Designing a minibinder for ribosomal protein eL22

The target is eL22, a protein of the large ribosomal subunit in bony vertebrates. Its binding site is made mostly of loops, along with parts of helices and a strand, and it mixes acidic, polar and hydrophobic side chains. All structures and binding effects below come from computation, and none has been measured.

Target sequence: MKQVLKFTLDCTHPVEDGIMDAANFEQFLQERIKVNGKAGNLGGGVVTIERSKSKITVTSEVPFSKRYLKYLTKKYLKKNNLRDWLRVVANSKESYELRYFQINQDEEEEEEED

Starting binder, 64 residues: QDEFEQYEIRLRLLQNIQRLQEVIQRAEENNSPSPERIEYFRRLLRKFERRYQRFLREYEEAQQ

Predicted complex (target, then binder):
Amino acid sequence: MKQVLKFTLDCTHPVEDGIMDAANFEQFLQERIKVNGKAGNLGGGVVTIERSKSKITVTSEVPFSKRYLKYLTKKYLKKNNLRDWLRVVANSKESYELRYFQINQDEEEEEEED
Amino acid sequence: QDEFEQYEIRLRLLQNIQRLQEVIQRAEENNSPSPERIEYFRRLLRKFERRYQRFLREYEEAQQ
Repeated sequence: MKQVLKFTLDCTHPVEDGIMDAANFEQFLQERIKVNGKAGNLGGGVVTIERSKSKITVTSEVPFSKRYLKYLTKKYLKKNNLRDWLRVVANSKESYELRYFQINQDEEEEEEED
Repeated sequence: QDEFEQYEIRLRLLQNIQRLQEVIQRAEENNSPSPERIEYFRRLLRKFERRYQRFLREYEEAQQ
């Protein structure tokens, strides 16, 4: 019955450029992920967070949505004043990537949708 | 609490400008990343600087 959910978030670009600390983000997720309404202990281990270089992997034995990971990631970006730099973009059904906003005249004028 | 929101907006803009200046400086000193990435950061810095100048103008106009 144990169905394991696994989601990956690739932070390579902002981490390599020195604007984001992957270990700090990992810590944030450990503190903020709620299981059964309680944060800070990852449900006693039913959720695990692993980091390989600048990729964060969240593995869960309990219901955990990909959108919840996106939500927490956006909160982290806002807390660290990175929401104007970075978007959380889905690479696949099970992954996200942090990408820089594109900058040109047309895209600056059309940022309202994102 | 307009004062509090304006203070936060100002701090966020300044932090981003300072952070970008540091990123550009490190990139130029190390020749890393590529020239294209450095130009991207310069364009982003201009974008934040324009937003900051717009904020200052609007703040000064609201003081009237």

The binder presents two helices. Helix 1 runs past target Asn80, Asn81, Leu82 and Trp85, while helix 2 faces target Asp17, Asp84, Trp85, Tyr100 and Ile103. Each candidate is built on, and compared with, the best design up to that point, called the parent sequence.

(1) Introduce p.Phe41Tyr with p.Leu44Val and what you get is a predicted decline in binding. In helix 2 of the parent, Phe41 lies against target Asp17 and Tyr100, and Leu44 against target Trp85 and Ile103. The candidate cannot be placed reliably, so its contacts are unknown. Burying a new hydroxyl could be costly, as could shortening leucine to a helix-unfriendly valine, but the two effects can't be separated. Both mutations are dropped.

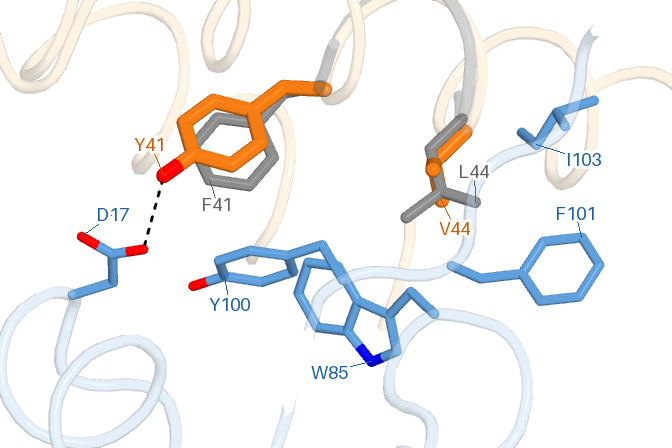
Mutations p.Phe41Tyr and p.Leu44Val near target Asp17, Trp85, Tyr100 and Ile103, with old side chains gray, new ones orange and target residues blue. Only one of the repeated predictions is pictured each time, with dashes for its possible hydrogen bonds; the text follows the consensus of the predictions, so the two can differ.

(2) Computed outcome of p.Arg51Lys: the complex is about as stable as before. Arg51 in helix 2 forms a salt bridge with target Asp84, whereas the shorter lysine keeps the charge but finds no lasting partner. That particular bridge seems to contribute little. The parent sequence stands.

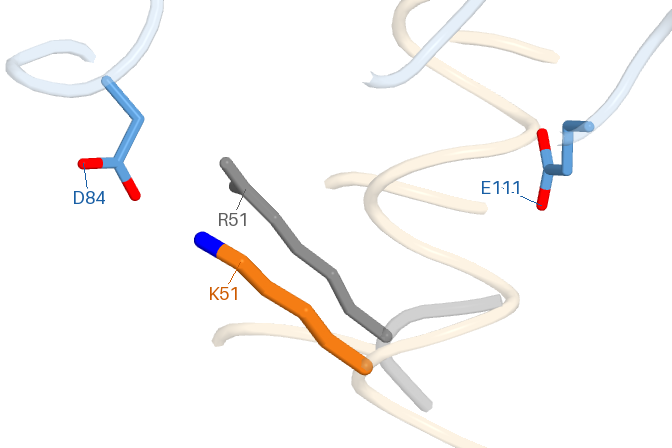
Binder p.Arg51Lys with target Asp84 and Glu111.

(3) Within the binder, the p.Arg43Lys change does not appreciably alter predicted affinity. Arg43 in helix 2 rests against target Ile103, which lysine only grazes. A close fit here looks optional, and the mutation is not kept.

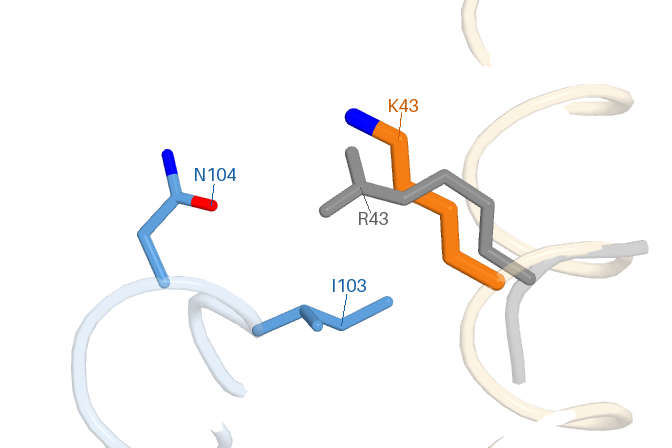
Binder p.Arg43Lys beside target Ile103 and Asn104.

(4) With p.Tyr40Met, the modelled binder appears to hold the target more tightly. Tyr40 in helix 2 touches target Tyr100 and Ile103 and hydrogen-bonds to the backbone of target Phe101. Methionine keeps only the Tyr100 contact, and the surroundings adjust. Binder Asn16 gains a hydrogen bond to target Asp84, binder Arg37 settles against target His13, and binder Arg19 trades the backbone of target Asn80 and Asn81 for that of Ile19. Binder Leu44 loses touch with target Ile103. Perhaps a flexible hydrophobic chain lets the helices seat better than a rigid ring does. This becomes the parent sequence.

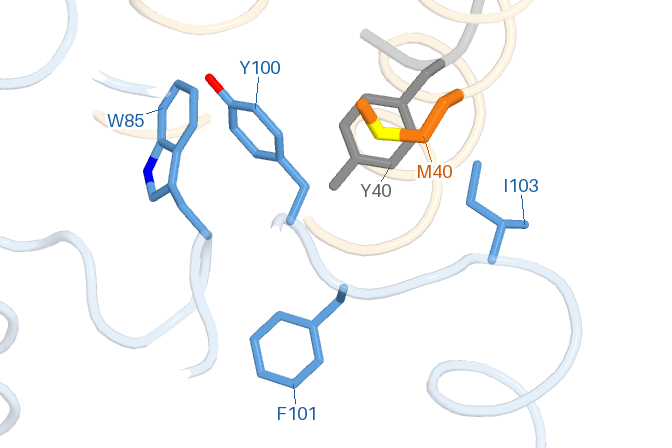
Binder p.Tyr40Met among target Trp85, Tyr100, Phe101 and Ile103.

(5) The p.Arg43Ile variant probably binds about as well as the parent, going by the prediction. Isoleucine meets target Ile103 just as arginine does, so this contact apparently needs no positive charge. With nothing gained, Arg43 stays.

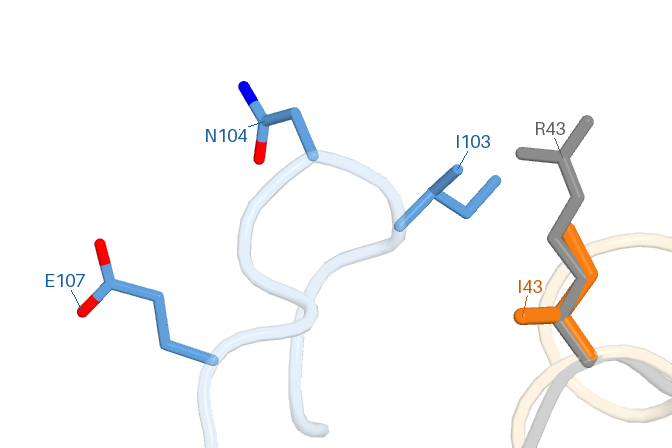
Binder p.Arg43Ile near target Ile103, Asn104 and Glu107.

(6) Introduce p.Val23Ala and you get weaker predicted binding. Val23 in helix 1 brushes target Asp17 and Ile19, while alanine brushes only Asp17. Binder Arg19 swings back from the target's Ile19 backbone to Asn80 and Asn81, binder Gln15 bonds to target Asn81, and binder Asn16 loses target Asp84. Even light hydrophobic cover of target Ile19 may be worth having. Valine is retained.

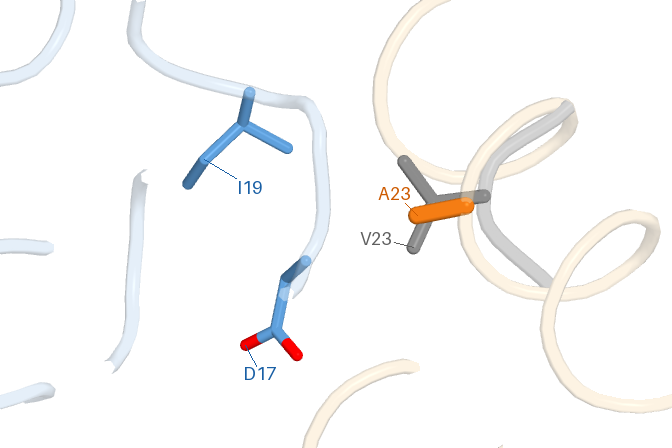
Binder p.Val23Ala opposite target Asp17 and Ile19.

(7) Predicted outcome of p.Gln15Ser: little change in the stability of the complex. Gln15 in helix 1 only skims target Asn81, and serine has no stable contact. Neighboring binder Asn16 also loses its hydrogen bond to Asn81, which suggests some slack along this polar edge. The parent sequence carries on.

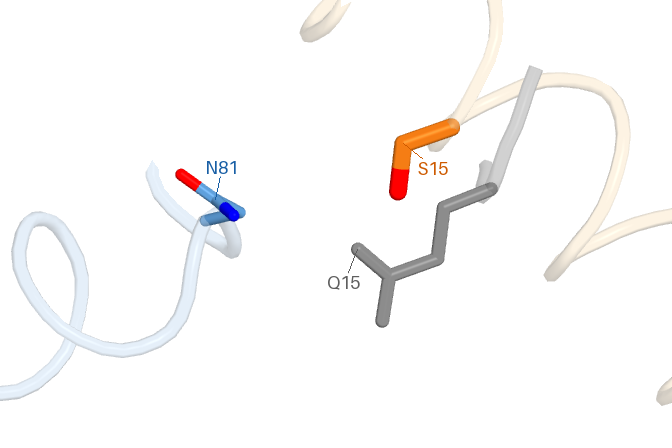
Binder p.Gln15Ser next to target Asn81.

(8) Within the binder, p.Arg19Leu leaves computed affinity roughly where it is. Arg19 in helix 1 lies across target Ile19 and Trp85 and hydrogen-bonds to the Ile19 backbone. Leucine keeps the nonpolar contacts without that bond, and binder Asn16 lets go of target Asp84. The useful part of this arginine may therefore be its hydrocarbon stem. Leucine is not adopted.

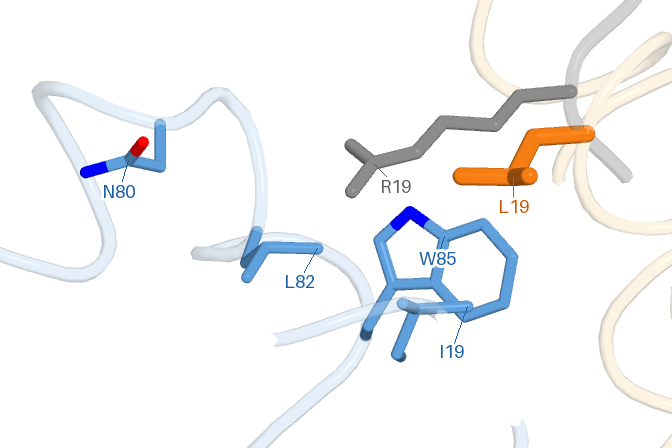
Binder p.Arg19Leu with target Ile19, Asn80, Leu82 and Trp85.

(9) With p.Phe48Tyr, the binder is predicted to bind far less tightly. Phe48 in helix 2 sits against target Asp84 and Trp85, and the tyrosine version has no dependable binding arrangement. The only addition is a hydroxyl, so I'd infer a snug spot with little room for extra bulk or buried polarity. Phe48 stays.

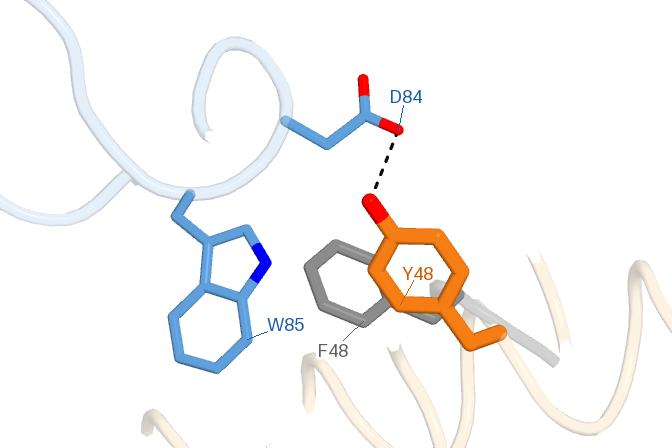
Binder p.Phe48Tyr at target Asp84 and Trp85.

(10) The p.Leu20Arg plus p.Phe48Val variant probably binds much worse, as modelled. Leu20 from helix 1 and Phe48 from helix 2 both contact target Trp85, and the candidate cannot be positioned with any certainty. Putting a long, charged chain beside the tryptophan while removing an aromatic partner plausibly spoils its hydrophobic surroundings, though neither mutation can be blamed alone. Both are discarded.

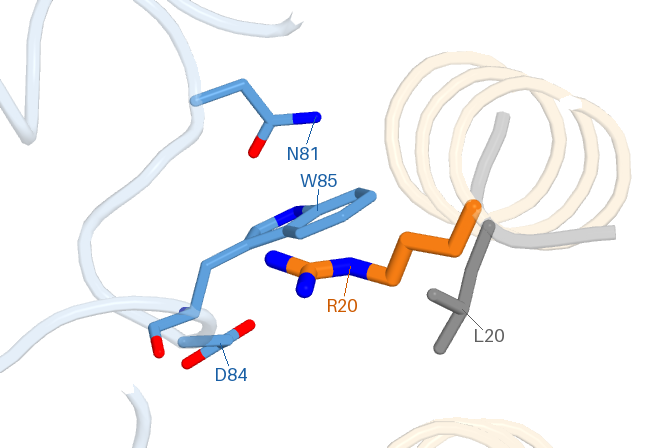
Binder p.Leu20Arg, overlaid on the parent's pose, with target Asn81, Asp84 and Trp85.

(11) Introduce p.Arg37Gln with p.Arg43Gln and you get a steep fall in predicted binding. Arg37 in helix 2 lies against target His13, hydrogen-bonds to it and forms a salt bridge with target Asp17. Gln37 loses all of this and just grazes target Tyr100, while Gln43 still meets target Ile103. Since position 43 tolerates lysine and isoleucine, Arg37 is the likelier loss, although it is not tested alone. Both arginines remain.

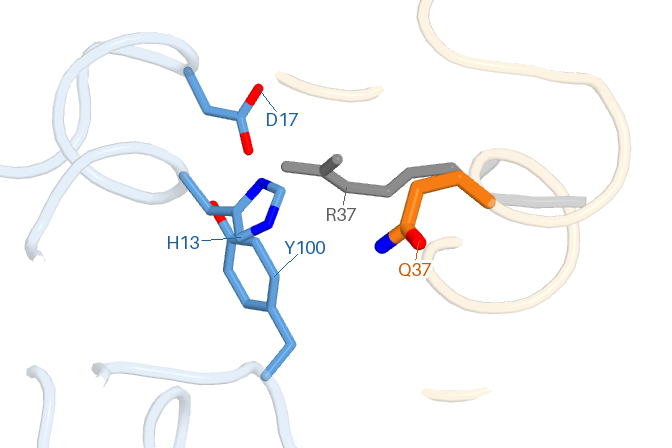
Binder p.Arg37Gln with target His13, Asp17 and Tyr100.

(12) Modelled outcome of p.Arg19Lys: the complex is essentially as stable as the parent's. Like leucine, lysine gives up the backbone hydrogen bond but still lies against target Ile19 and Trp85. That again points to nonpolar reach as the useful feature. The parent sequence is unchanged.

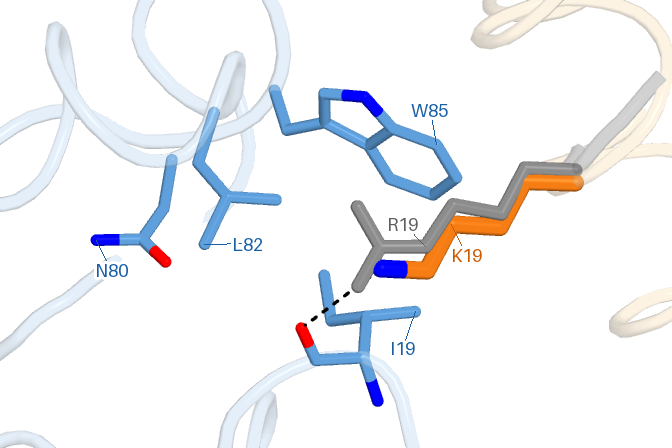
Binder p.Arg19Lys among target Ile19, Asn80, Leu82 and Trp85.

(13) Within the binder, pairing p.Phe41Leu with p.Phe48Arg sharply decreases predicted affinity. This removes the ring facing target Asp17 and Tyr100 as well as the one facing target Asp84 and Trp85, and no trustworthy complex emerges. Arginine might seem a natural partner for Asp84, but there is no sign that it compensates. The cost can't be divided between the mutations, and neither is kept.

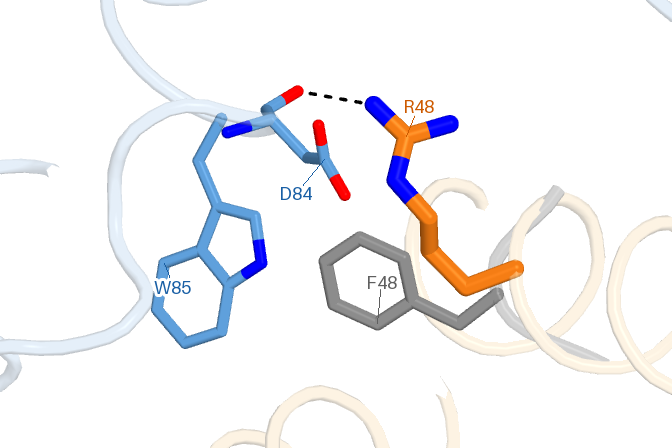
Binder p.Phe48Arg beside target Asp84 and Trp85.

(14) With p.Leu20Ala and p.Gln53Arg, the binder appears to bind more tightly in the model. Ala20 still touches target Trp85, while position 53 in helix 2 has no lasting target contact before or after. Binder Gln15 now rests against target Asn81 and hydrogen-bonds to it, binder Arg19 shifts its bonding from the target's Ile19 backbone to Asn80, and binder Asn16 releases target Asp84. Alanine may let helix 1 sit closer, or the added charge may suit this acidic site, but neither is isolated. The pair enters the parent sequence.

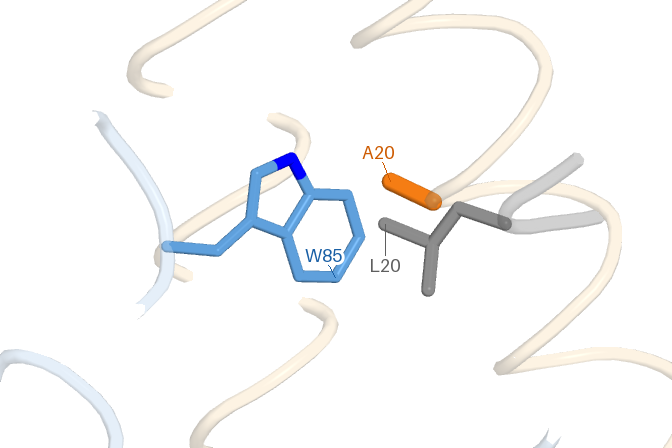
Binder p.Leu20Ala against target Trp85.

(15) The p.Arg19Asn variant is predicted to bind worse. In this parent, Arg19 spans target Ile19, Leu82 and Trp85 and hydrogen-bonds to the backbone of target Asn80 and Asn81. Asparagine reaches only Trp85, and binder Gln15 loses target Asn81. New contacts from binder Asn16 to target Asp84 and binder Val23 to target Trp85 evidently don't make up for it. Asparagine likely lacks the nonpolar reach that leucine and lysine offer in the earlier parent. Arg19 stays.

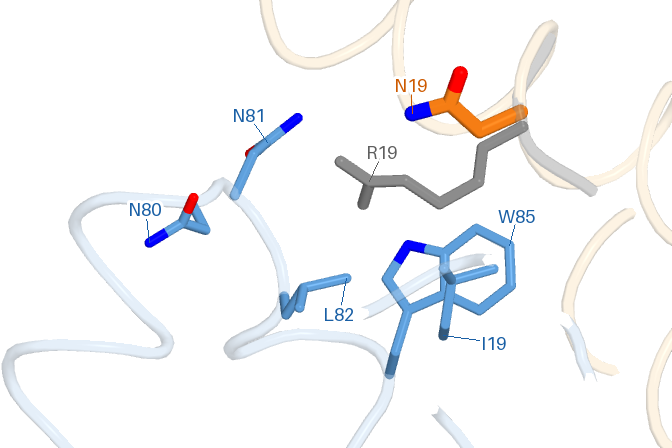
Binder p.Arg19Asn with target Ile19, Asn80, Asn81, Leu82 and Trp85.

(16) Introduce p.Arg57Lys and you get no real shift in predicted binding. Arg57, late in helix 2, makes glancing contact with target Asp114, and lysine makes nothing persistent. The charge is conserved and the contact is marginal anyway, which would explain the indifference. Arginine is retained.

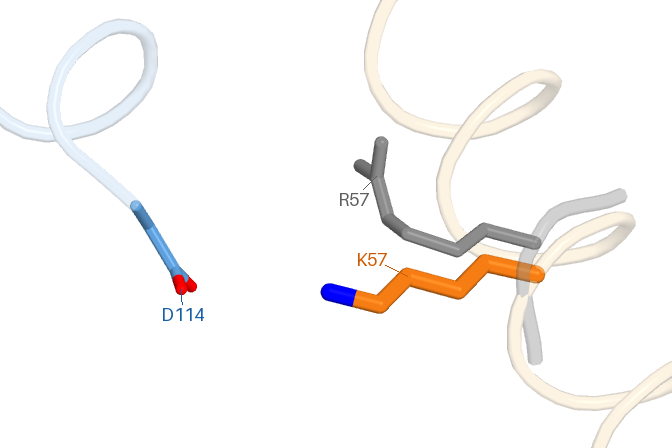
Binder p.Arg57Lys near target Asp114.

(17) Computed outcome of p.Arg19Gln with p.Met40Val: a less stable complex. Gln19 keeps only target Trp85, losing the backbone bonds and the contacts with target Ile19 and Leu82. Val40 still touches target Tyr100, but binder Arg43 loses a backbone bond to target Ile103 and binder Leu44 slips off that residue. Binder Arg12 and Asn16 pick up target Asp84, while binder Gln15 eases away from target Asn81. The pattern resembles the Asn19 candidate, though valine may contribute. Neither mutation is carried forward.

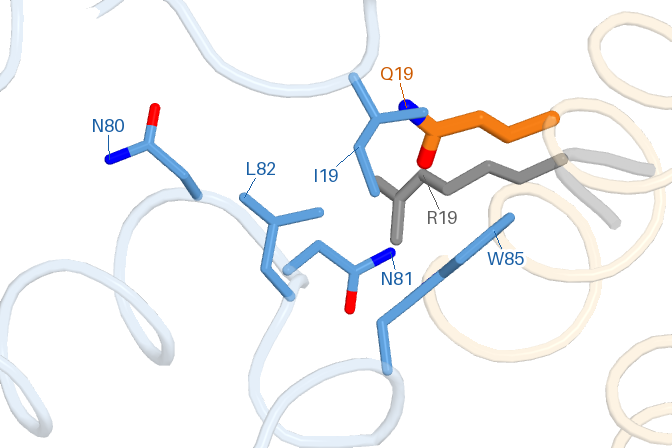
Binder p.Arg19Gln with target Ile19, Asn80, Asn81, Leu82 and Trp85.

(18) Within the binder, the p.Leu44Phe change increases predicted affinity. Leu44 touches target Trp85 and Ile103, and phenylalanine keeps those while extending to target Tyr100 and Phe101. Binder Asn16 also settles against target Trp85. The larger ring seems to fill an aromatic hollow that leucine only partly occupies. This is the new parent sequence.

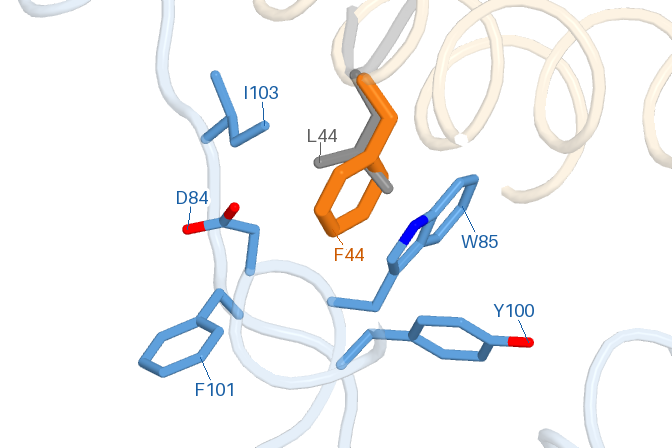
Binder p.Leu44Phe among target Asp84, Trp85, Tyr100, Phe101 and Ile103.

(19) With p.Ile24Val, the binder appears to bind about as tightly in the prediction. Neither side chain at this helix 1 position holds on to the target. Binder Asn16 eases off target Trp85 and binder Val23 off target Ile19, with no evident cost. Ile24 stays.

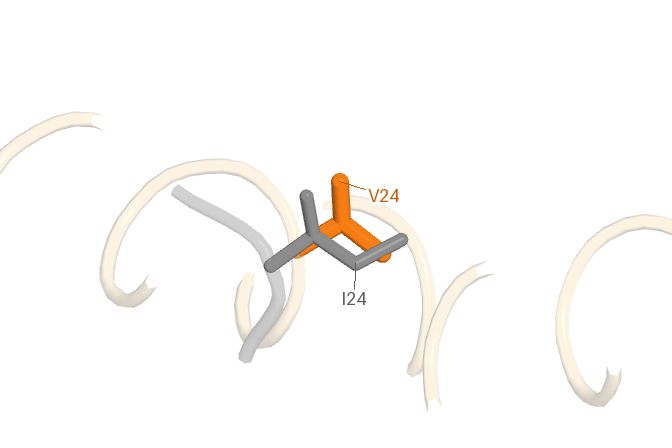
Binder p.Ile24Val, with no target residue close enough to draw.

The best design overall is candidate 18, carrying p.Leu20Ala, p.Tyr40Met, p.Leu44Phe and p.Gln53Arg. It is predicted to bind far better than the start, with a confidently modelled interface.

Final sequence: QDEFEQYEIRLRLLQNIQRAQEVIQRAEENNSPSPERIEMFRRFLRKFERRYRRFLREYEEAQQ

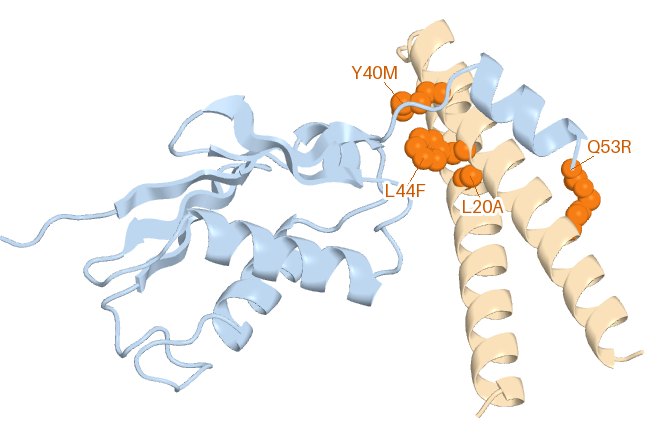
The final complex, with the target pale blue, the binder pale orange and side chains that differ from the start as orange spheres.

So what does eL22 want? The predictions favor a hydrophobic center around target Trp85, Tyr100, Phe101 and Ile103. That means phenylalanine at binder positions 44 and 48, and flexible methionine over tyrosine at 40. Phe41 is worth keeping, although it is only ever changed in pairs. In helix 1, they favor enough nonpolar length at 19 to reach target Ile19 and Trp85, and valine over alanine at 23. Alanine works at 20, at least alongside Arg53.

Around that center, Arg37 against target His13 and Asp17 looks like the charge to preserve. Binder Arg43, Arg46, Arg50 and Arg54 meet the target's acidic tail in the final model, but their individual value is unproven, and positions 15, 24, 43, 51 and 57 tolerate the single swaps tried. The predictions argue against replacing Phe48, even with tyrosine, against polar amides at 19 and, less certainly, against arginine at 20 or 48 beside target Trp85.